The target is FliS, a flagellar secretion chaperone from Betaproteobacteria.

Target sequence: MFSNPIASYQQISIESDIRGADPHRLIVLLFDGAESAMQQALVLLAANDYKGKSDALMKAIDIILSGLSASLDTEQGGDLAQNLKALYEYMVSRLVYANVHKDAAAIREVQGLLGEIASAWREIGTPGRQNPEQQP

Starting minibinder: MLPSEEFAALPAETAETGDPDARRELRRAVRALRDALRDALRDAVDAGTWDEFRETFGGGIEELAYRVLVNR

Co-folded model of the target and the binder:
């Protein structure tokens, strides 16, 4: 039984996950990362760890703005891309507001909005991957 | 009103007011946006245009994901 080299395996897995991942997987990872960071911010806010809460919100903001929003081509994507970008900008604005005002409800509002968009990406799954196990 | 025009203006107004009615309208608009995105994703898969779709709605995503998830 091999019980030890987790760190080595973990490092290789992270690089393999990003380098070899299709774009759909990478986008889902961004949604997961932003959701996780917002949830951490809620936990830290409840614990009165305001520095940790701020660090977590800045991570969520960075993922939404520098990951999700930056990946959109509003010239080629038409109204859909323009509306997504506007929504992401709204989310960032709300998270900045939530950070300044320590407003848990604003964080939860953004979690809900992000979750709606993420669900569209998750529902399609990995293009070309089958799910035949959904037999009646 | 078309979701694209009202939606583009909505973020600034909603952020300033926190109005419950505006929040409910925002949720409706976001669900419509979710549905439009889901349809566009499905169309890209069905038409075999996934590579074009990913450049438009996920451009540079490998480098961006690396930056924000690994290399903070």
């Amino acid at each position: 039984m091999f019980s030890n080299p987790i760190a080595s395996y973990q490092q290789i897995s992270i690089e393999s996950d990003i380098r070899g991942a299709d774009p759909h997987r990478l986008i889902v990872l961004l949604f997961d990362g932003a959701e996780s960071a917002m949830q951490q911010a809620l936990v830290l806010l409840a614990a009165n760890d305001y520095k940790g809460k701020s660090d977590a919100l800045m991570k969520a903001i960075d993922i939404i703005l520098s990951g999700l929003s930056a990946s959109l081509d509003t010239e080629q994507g038409g109204d859909l891309a323009q509306n997504l970008k506007a929504l992401y900008e709204y989310m960032v604005s709300r998270l900045v507001y939530a950070n300044v005002h320590k407003d848990a409800a604003a964080i939860r509002e953004v979690q809900g909005l992000l979750g709606e968009i993420a669900s569209a990406w998750r529902e399609i799954g990995t293009p070309g991957r089958q799910n035949p196990e959904q037999q009646p | 009103m078309l979701p694209s025009e009202e939606f583009a203006a909505l973020p600034a107004e909603t952020a300033e007011t926190g109005d419950p009615d505006a929040r409910r309208e925002l949720r409706r608009a976001v669900r419509a946006l979710r549905d439009a995105l889901r349809d566009a994703l499905r169309d890209a898969v069905d038409a075999g245009t996934w590579d074009e779709f990913r450049e438009t709605f996920g451009g540079g995503i490998e480098e961006l994901a690396y930056r924000v998830l690994v290399n903070r």

Every structure and every effect on binding described here is a computed prediction, not a measurement.

So if I introduce E62K and L64M into the binder, does binding go down? Yes, it is predicted to drop. Both substitutions sit in helix 4. The lysine keeps the glutamate's contact with target L26 and hydrogen-bonds to the backbone of target R19. The leucine rests against target A70 and S71, whereas methionine only grazes S66 and G67. That looser fit may be the cost, though the charge reversal could also matter. The starting design remains the running best.

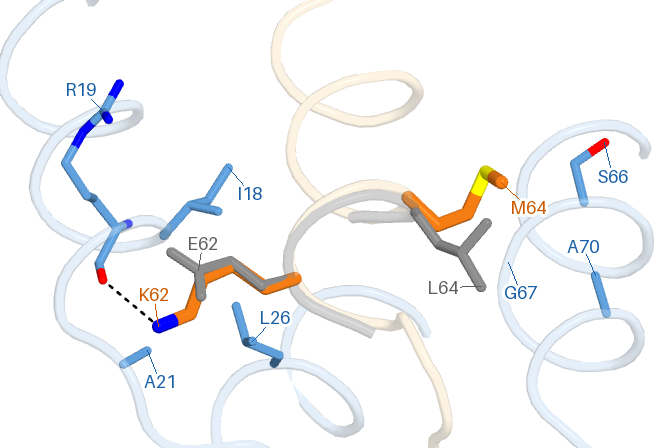
E62K and L64M near target R19, L26, S66 and A70, with old side chains in gray, new ones in orange and target residues in blue. Throughout, dashed lines are the polar contacts of just the one model drawn; the text counts only contacts that most of the models share.

I only have budget for variants that improve binding, so does E55D qualify? It doesn't; predicted binding is flat. This helix 3 glutamate just brushes target S71 and D73, and the shorter aspartate makes no lasting contact, so there seems little to lose.

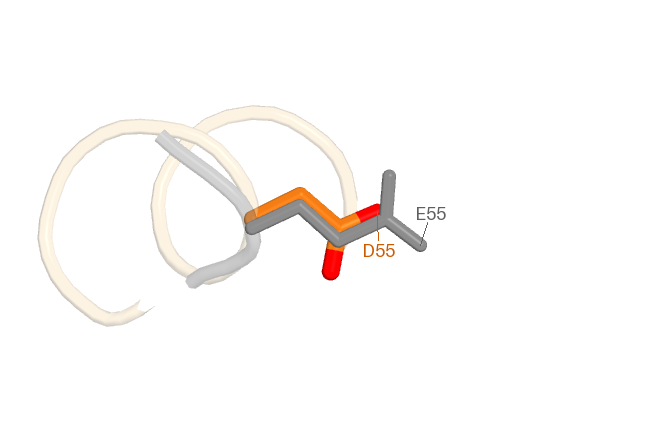
E55D, with no target residue near enough to draw.

Can A40F be regarded as beneficial for engaging the target? No, it is predicted to be detrimental. In helix 2, phenylalanine turns alanine's faint contact with target L80 into a solid one. However, binder L41, V45 and T56 lose touch with target A120, I124 and Q76, respectively, which suggests that making room for the ring disturbs the fit elsewhere.

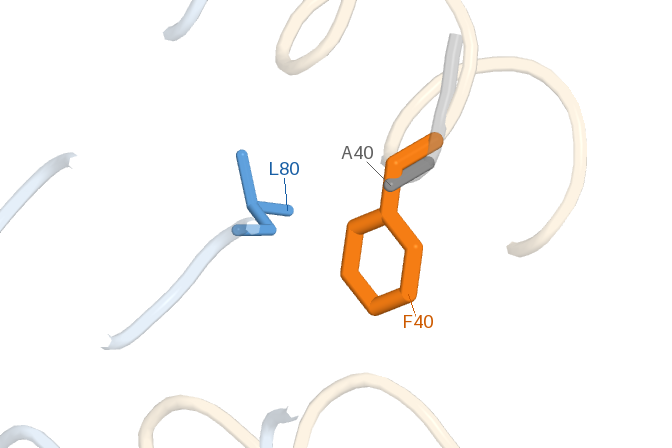
A40F beside target L80.

How would you characterise the outcome of S4D? Predicted binding is essentially unchanged. The serine in helix 1 only skims target N83, and aspartate finds no regular partner. Binder L26 also loses its contact with target L113, apparently at little cost.

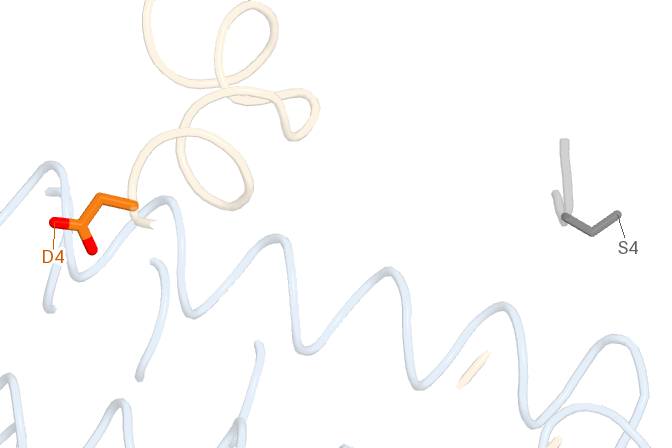
S4D, with the old binder laid onto the new pose and no target residue close enough to show.

After E62Q, does the binder hold the target more or less tightly? Apparently neither; modelled binding looks the same. Glutamine stays against target L26 and hydrogen-bonds to the target backbone at I18 and R19, while binder R23 gains a salt bridge to target E109. The negative charge at position 62 therefore looks dispensable, but the added contacts bring no clear benefit, and E62 stays.

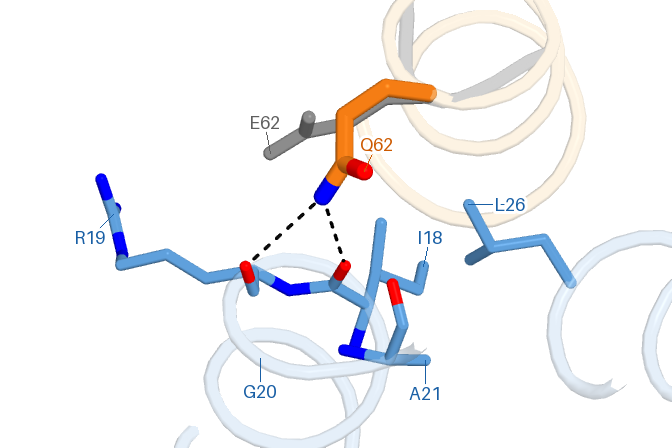
E62Q with target I18, R19 and L26.

Where does the L69V variant stand relative to the running best? Behind it in predicted binding. From helix 4, leucine reaches a hydrophobic patch made of target L29, L30 and I63. Valine scarcely reaches L29, and neighbouring binder V68 loses target D62 and S66. The patch probably needs a longer side chain.

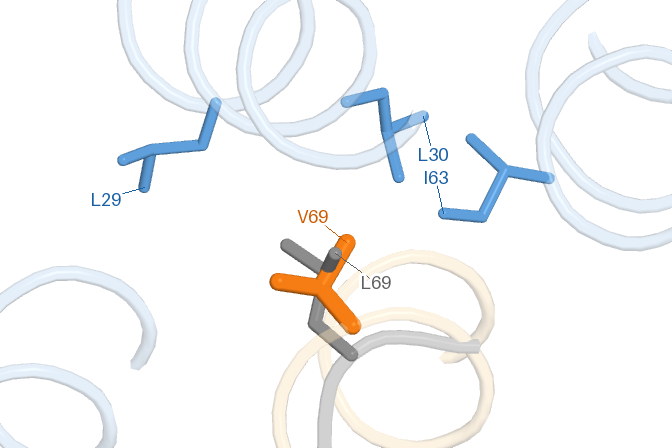
L69V facing target L29, L30 and I63.

If I introduce S4Y and V30R together, does binding go down? Yes, predicted binding drops sharply. Binder V30, in helix 2, normally nestles among target L87, L113 and E116, while S4 is peripheral. The variant cannot be placed reliably on the target, so its contacts are unknown. Forcing a long, charged arginine between leucines is a plausible cause, but the tyrosine may share the blame.

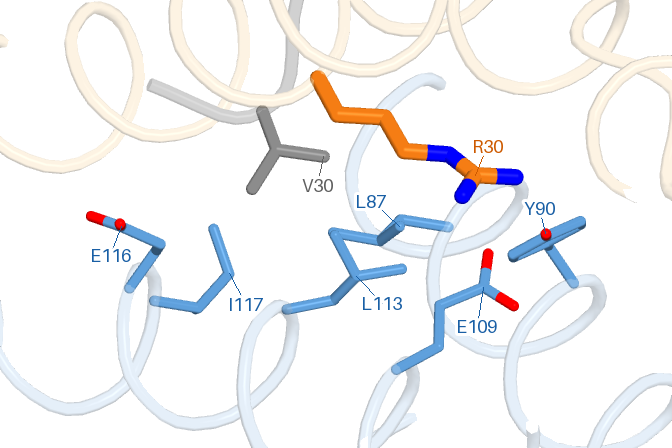
V30R among target L87, L113 and E116, with the variant laid onto the earlier design's pose.

On a budget that covers only improvements, does L37Y with R54I qualify? It qualifies; predicted binding goes up. In helix 2, tyrosine keeps leucine's contacts with target L80, A120 and W121, adds L84 and I117, and hydrogen-bonds to W121. In helix 3, isoleucine keeps arginine's contact with target P23 and also meets W121. Either substitution could help by covering this hydrophobic surface better, and both go into the new running best.

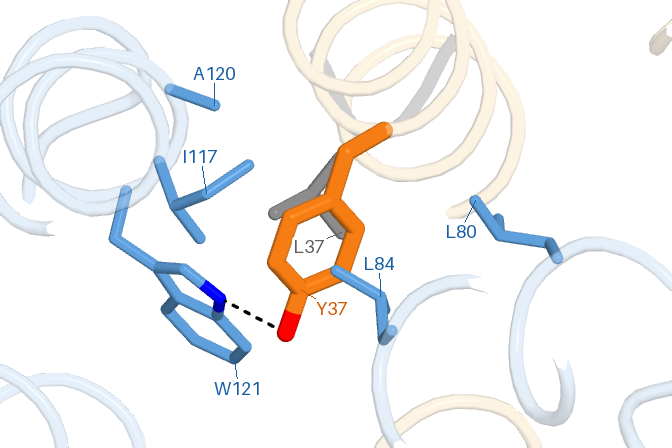
L37Y among target L80, L84, I117, A120 and W121.

Can R23H with L33I be counted as beneficial? No, the pair is inconsequential in the prediction. Both lie in helix 2. Histidine removes an arginine that sits near the like-charged target R94, but makes no stable contact itself. Isoleucine meets target N83, L84, L87 and I117 just as leucine does, so that site seems to accept either shape. Neither is kept.

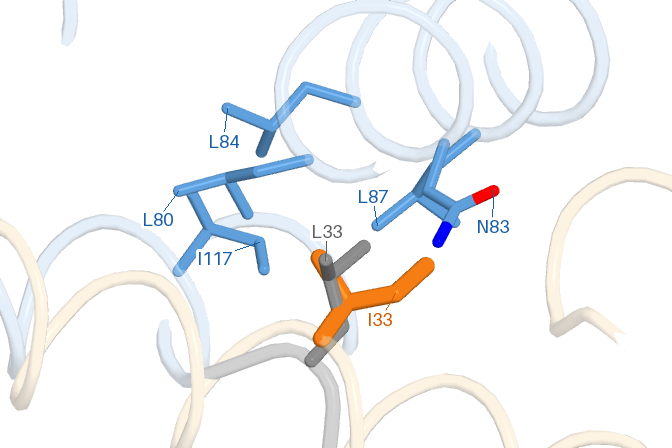
L33I with target N83, L84, L87 and I117.

What is the binding outcome of S4A? Improved predicted binding. Where serine only grazes target N83, alanine sits against target D79 and Q82 and forms a backbone hydrogen bond with D79. Binder M1 also gains contact with target L80. A small, helix-friendly residue may let the start of the chain settle closer to the target. A4 joins the running best.

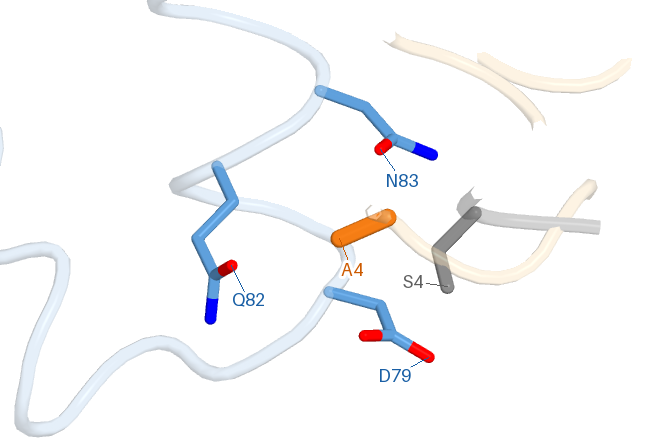
S4A near target D79, Q82 and N83.

After L26R and L41F, does the binder bind more or less tightly? Much less tightly, the prediction says. Both are in helix 2. Arginine retains the contact with target Y90 and adds L113, but brings charge to a largely nonpolar spot, and binder R23 loses its salt bridge to target E109. Binder L41 touches target A120, W121 and I124, of which phenylalanine keeps only I124. Either mismatch could contribute.

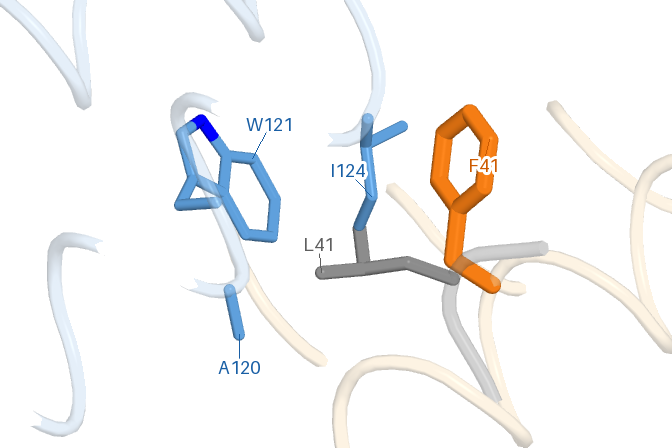
L41F beside target A120, W121 and I124.

Would you tell me where M1F with E63N stands against the running best? Far behind in predicted binding. At the binder's N-terminus, phenylalanine touches target D79 and L80 as methionine does. Position 63, in helix 4, has no persistent target contact before or after. The contacts do not explain this large loss.

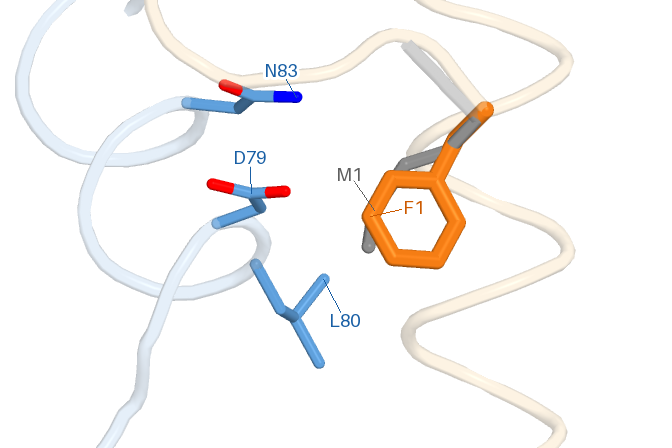
M1F near target D79, L80 and N83.

So if I introduce F7H and A15F, does binding go down? Yes, it is expected to fall. In helix 1, F7 lies across target N83, A86 and L87, and the more polar histidine gives up those contacts. Position 15 touches target Y90 either way. Binder M1 and L2 also let go of the target, so F7 may help anchor this end, although its effect is not separated from that of A15F.

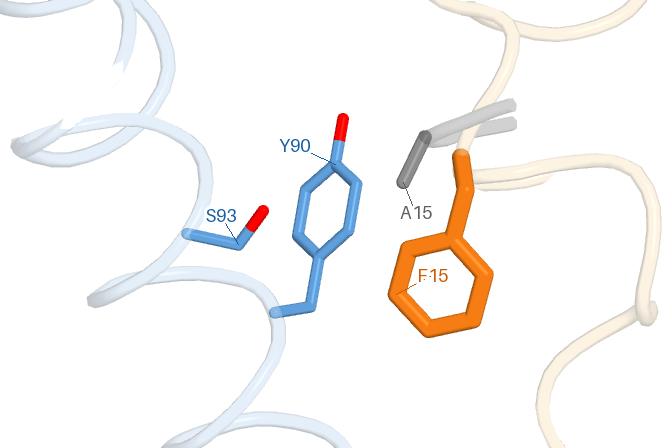
A15F with target Y90 and S93.

If I can only pay for better binders, does L2D make the cut? It doesn't; predicted binding goes down. In the N-terminal loop, L2 makes a backbone hydrogen bond with target N83, which disappears with aspartate. Binder M1 loses target D79 and L80, and A4 loses its hydrogen bond to D79. Repulsion between the new carboxylate and target D79 may be pushing the segment away.

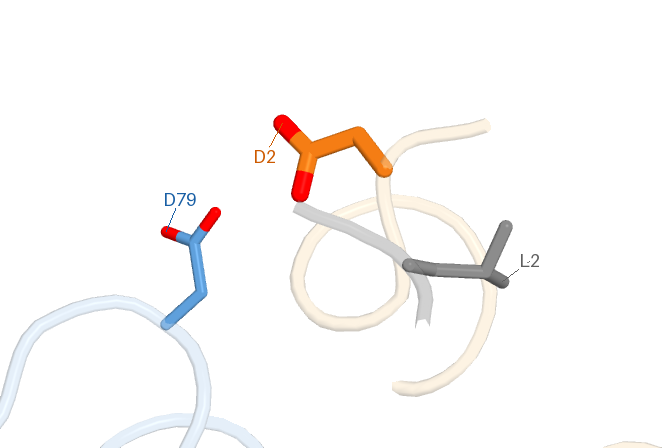
L2D and target D79.

Is P11V beneficial for engaging the target? Yes, it is predicted to be. Proline and valine both lean on target Y90, and no other contact changes, so the contacts offer no explanation. One possibility is that helix 1 is steadier with the backbone NH that proline lacks. V11 is carried forward into the running best.

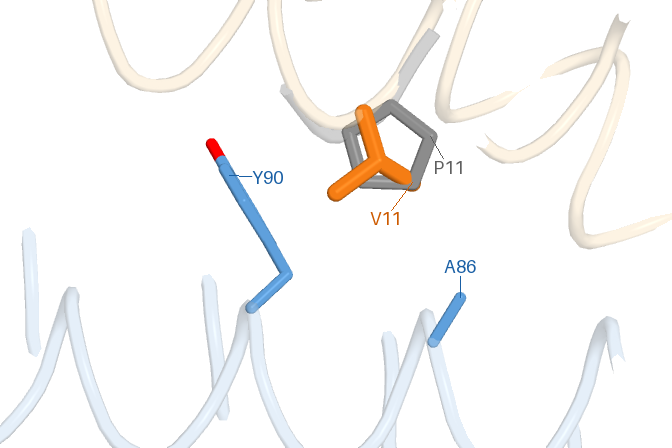
P11V beside target A86 and Y90.

How would you describe the outcome of the reversion Y37L? Predicted binding is about the same. Leucine keeps target L80, L84 and A120 but gives up I117 and W121, hydrogen bond included. Tyrosine's extra contacts thus seem unnecessary here. That hints that R54I drives the earlier gain, though the binder has since changed elsewhere. The running best keeps Y37.

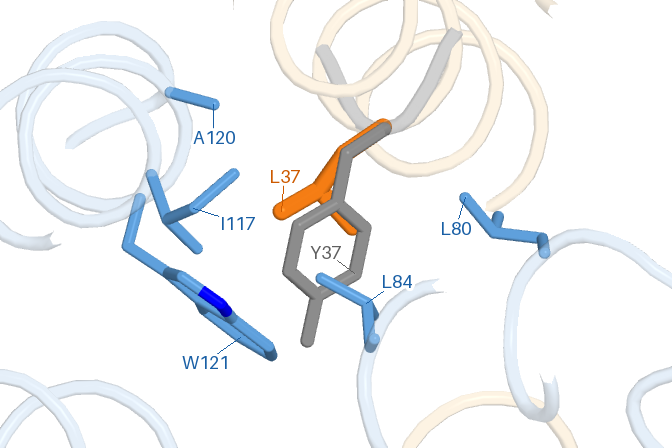
Y37L among target L80, L84, I117, A120 and W121.

After R72M, is the target held more or less tightly? Apparently neither; computed binding looks unchanged. The binder's C-terminal residue trades contact with target K59 for contact with D62. Removing a positive charge beside a lysine sounds helpful, but a chain end may be too mobile for it to matter. R72 stays.

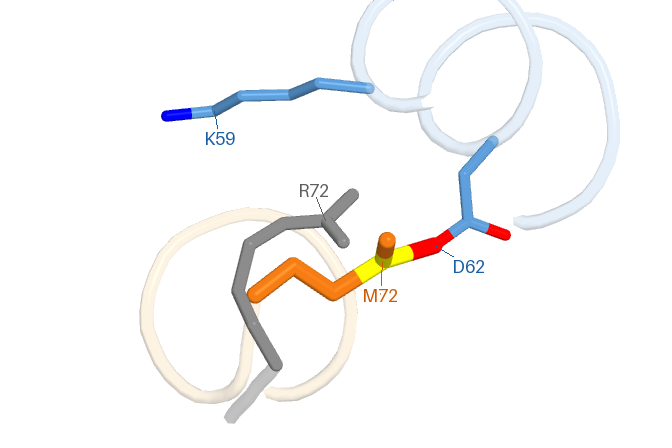
R72M near target K59 and D62.

Where does L41D stand relative to the running best? Behind it, by prediction. Aspartate keeps only target I124, losing leucine's contacts with A120 and W121, and binder R42 loses I124 as well. A short, charged side chain is probably a poor match for this hydrophobic patch. Phenylalanine loses the same contacts at position 41, suggesting that shape counts too.

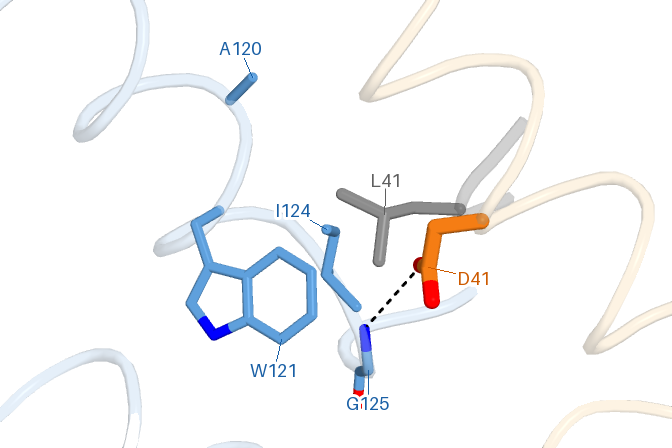
L41D facing target A120, W121 and I124.

If I introduce F57Y and L69M, does binding go down? No, it is predicted to hold steady. In helix 3, tyrosine preserves the ring's contacts with target L72, L80, A81 and L84, while a hydrogen bond to target S71 gives way to one with the backbone of G77. Methionine keeps target L30 and exchanges L29 for I18, G33 and I63, perhaps because it has the reach that valine lacks. The pair seems tolerated but is not adopted.

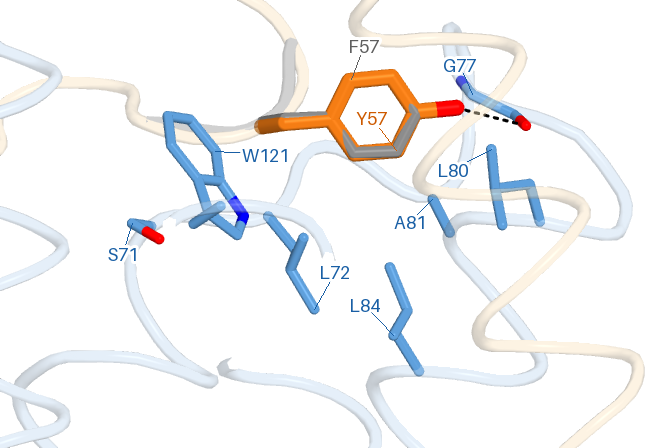
F57Y among target S71, L72, G77, L80, A81 and L84.

The best design overall carries S4A, P11V, L37Y and R54I, and is predicted to bind far better than the starting design.

Final sequence: MLPAEEFAALVAETAETGDPDARRELRRAVRALRDAYRDALRDAVDAGTWDEFIETFGGGIEELAYRVLVNR

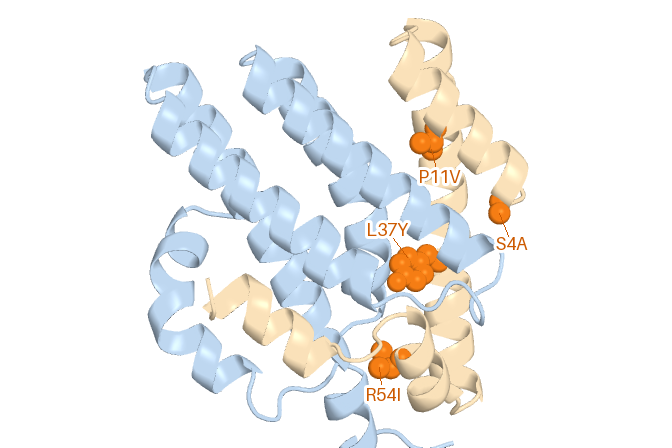
The final complex, with the target in pale blue, the binder in pale orange and the side chains that differ from the start as orange spheres.

So what does FliS want from a binder? The predictions favor well-fitted hydrophobic side chains along helix 2, where binder V30, L33, Y37 and L41 cover target L80, L84, L87, L113, I117, A120, W121 and I124, flanked by a salt bridge from binder R34 to target E116. Position 37 takes tyrosine or leucine, position 33 appears to take leucine or isoleucine, and leucine fares best of the residues tried at 41. In helix 3, the favored design has isoleucine at 54, against target P23 and W121, and an aromatic ring at 57. In helix 4 it keeps L64 and a nonpolar residue at 69 long enough to reach target L30. Near the N-terminus, the predictions favor alanine at 4 and valine over proline at 11, with M1, L2 and F7 left in place.

They disfavor aspartate at binder positions 2 and 41, a bulky ring at 40 and a short side chain at 69. The steepest predicted losses come from S4Y with V30R, L26R with L41F, and M1F with E63N, though no single substitution in those pairs can be blamed alone. The peripheral substitutions E55D, E62Q and R72M make little predicted difference.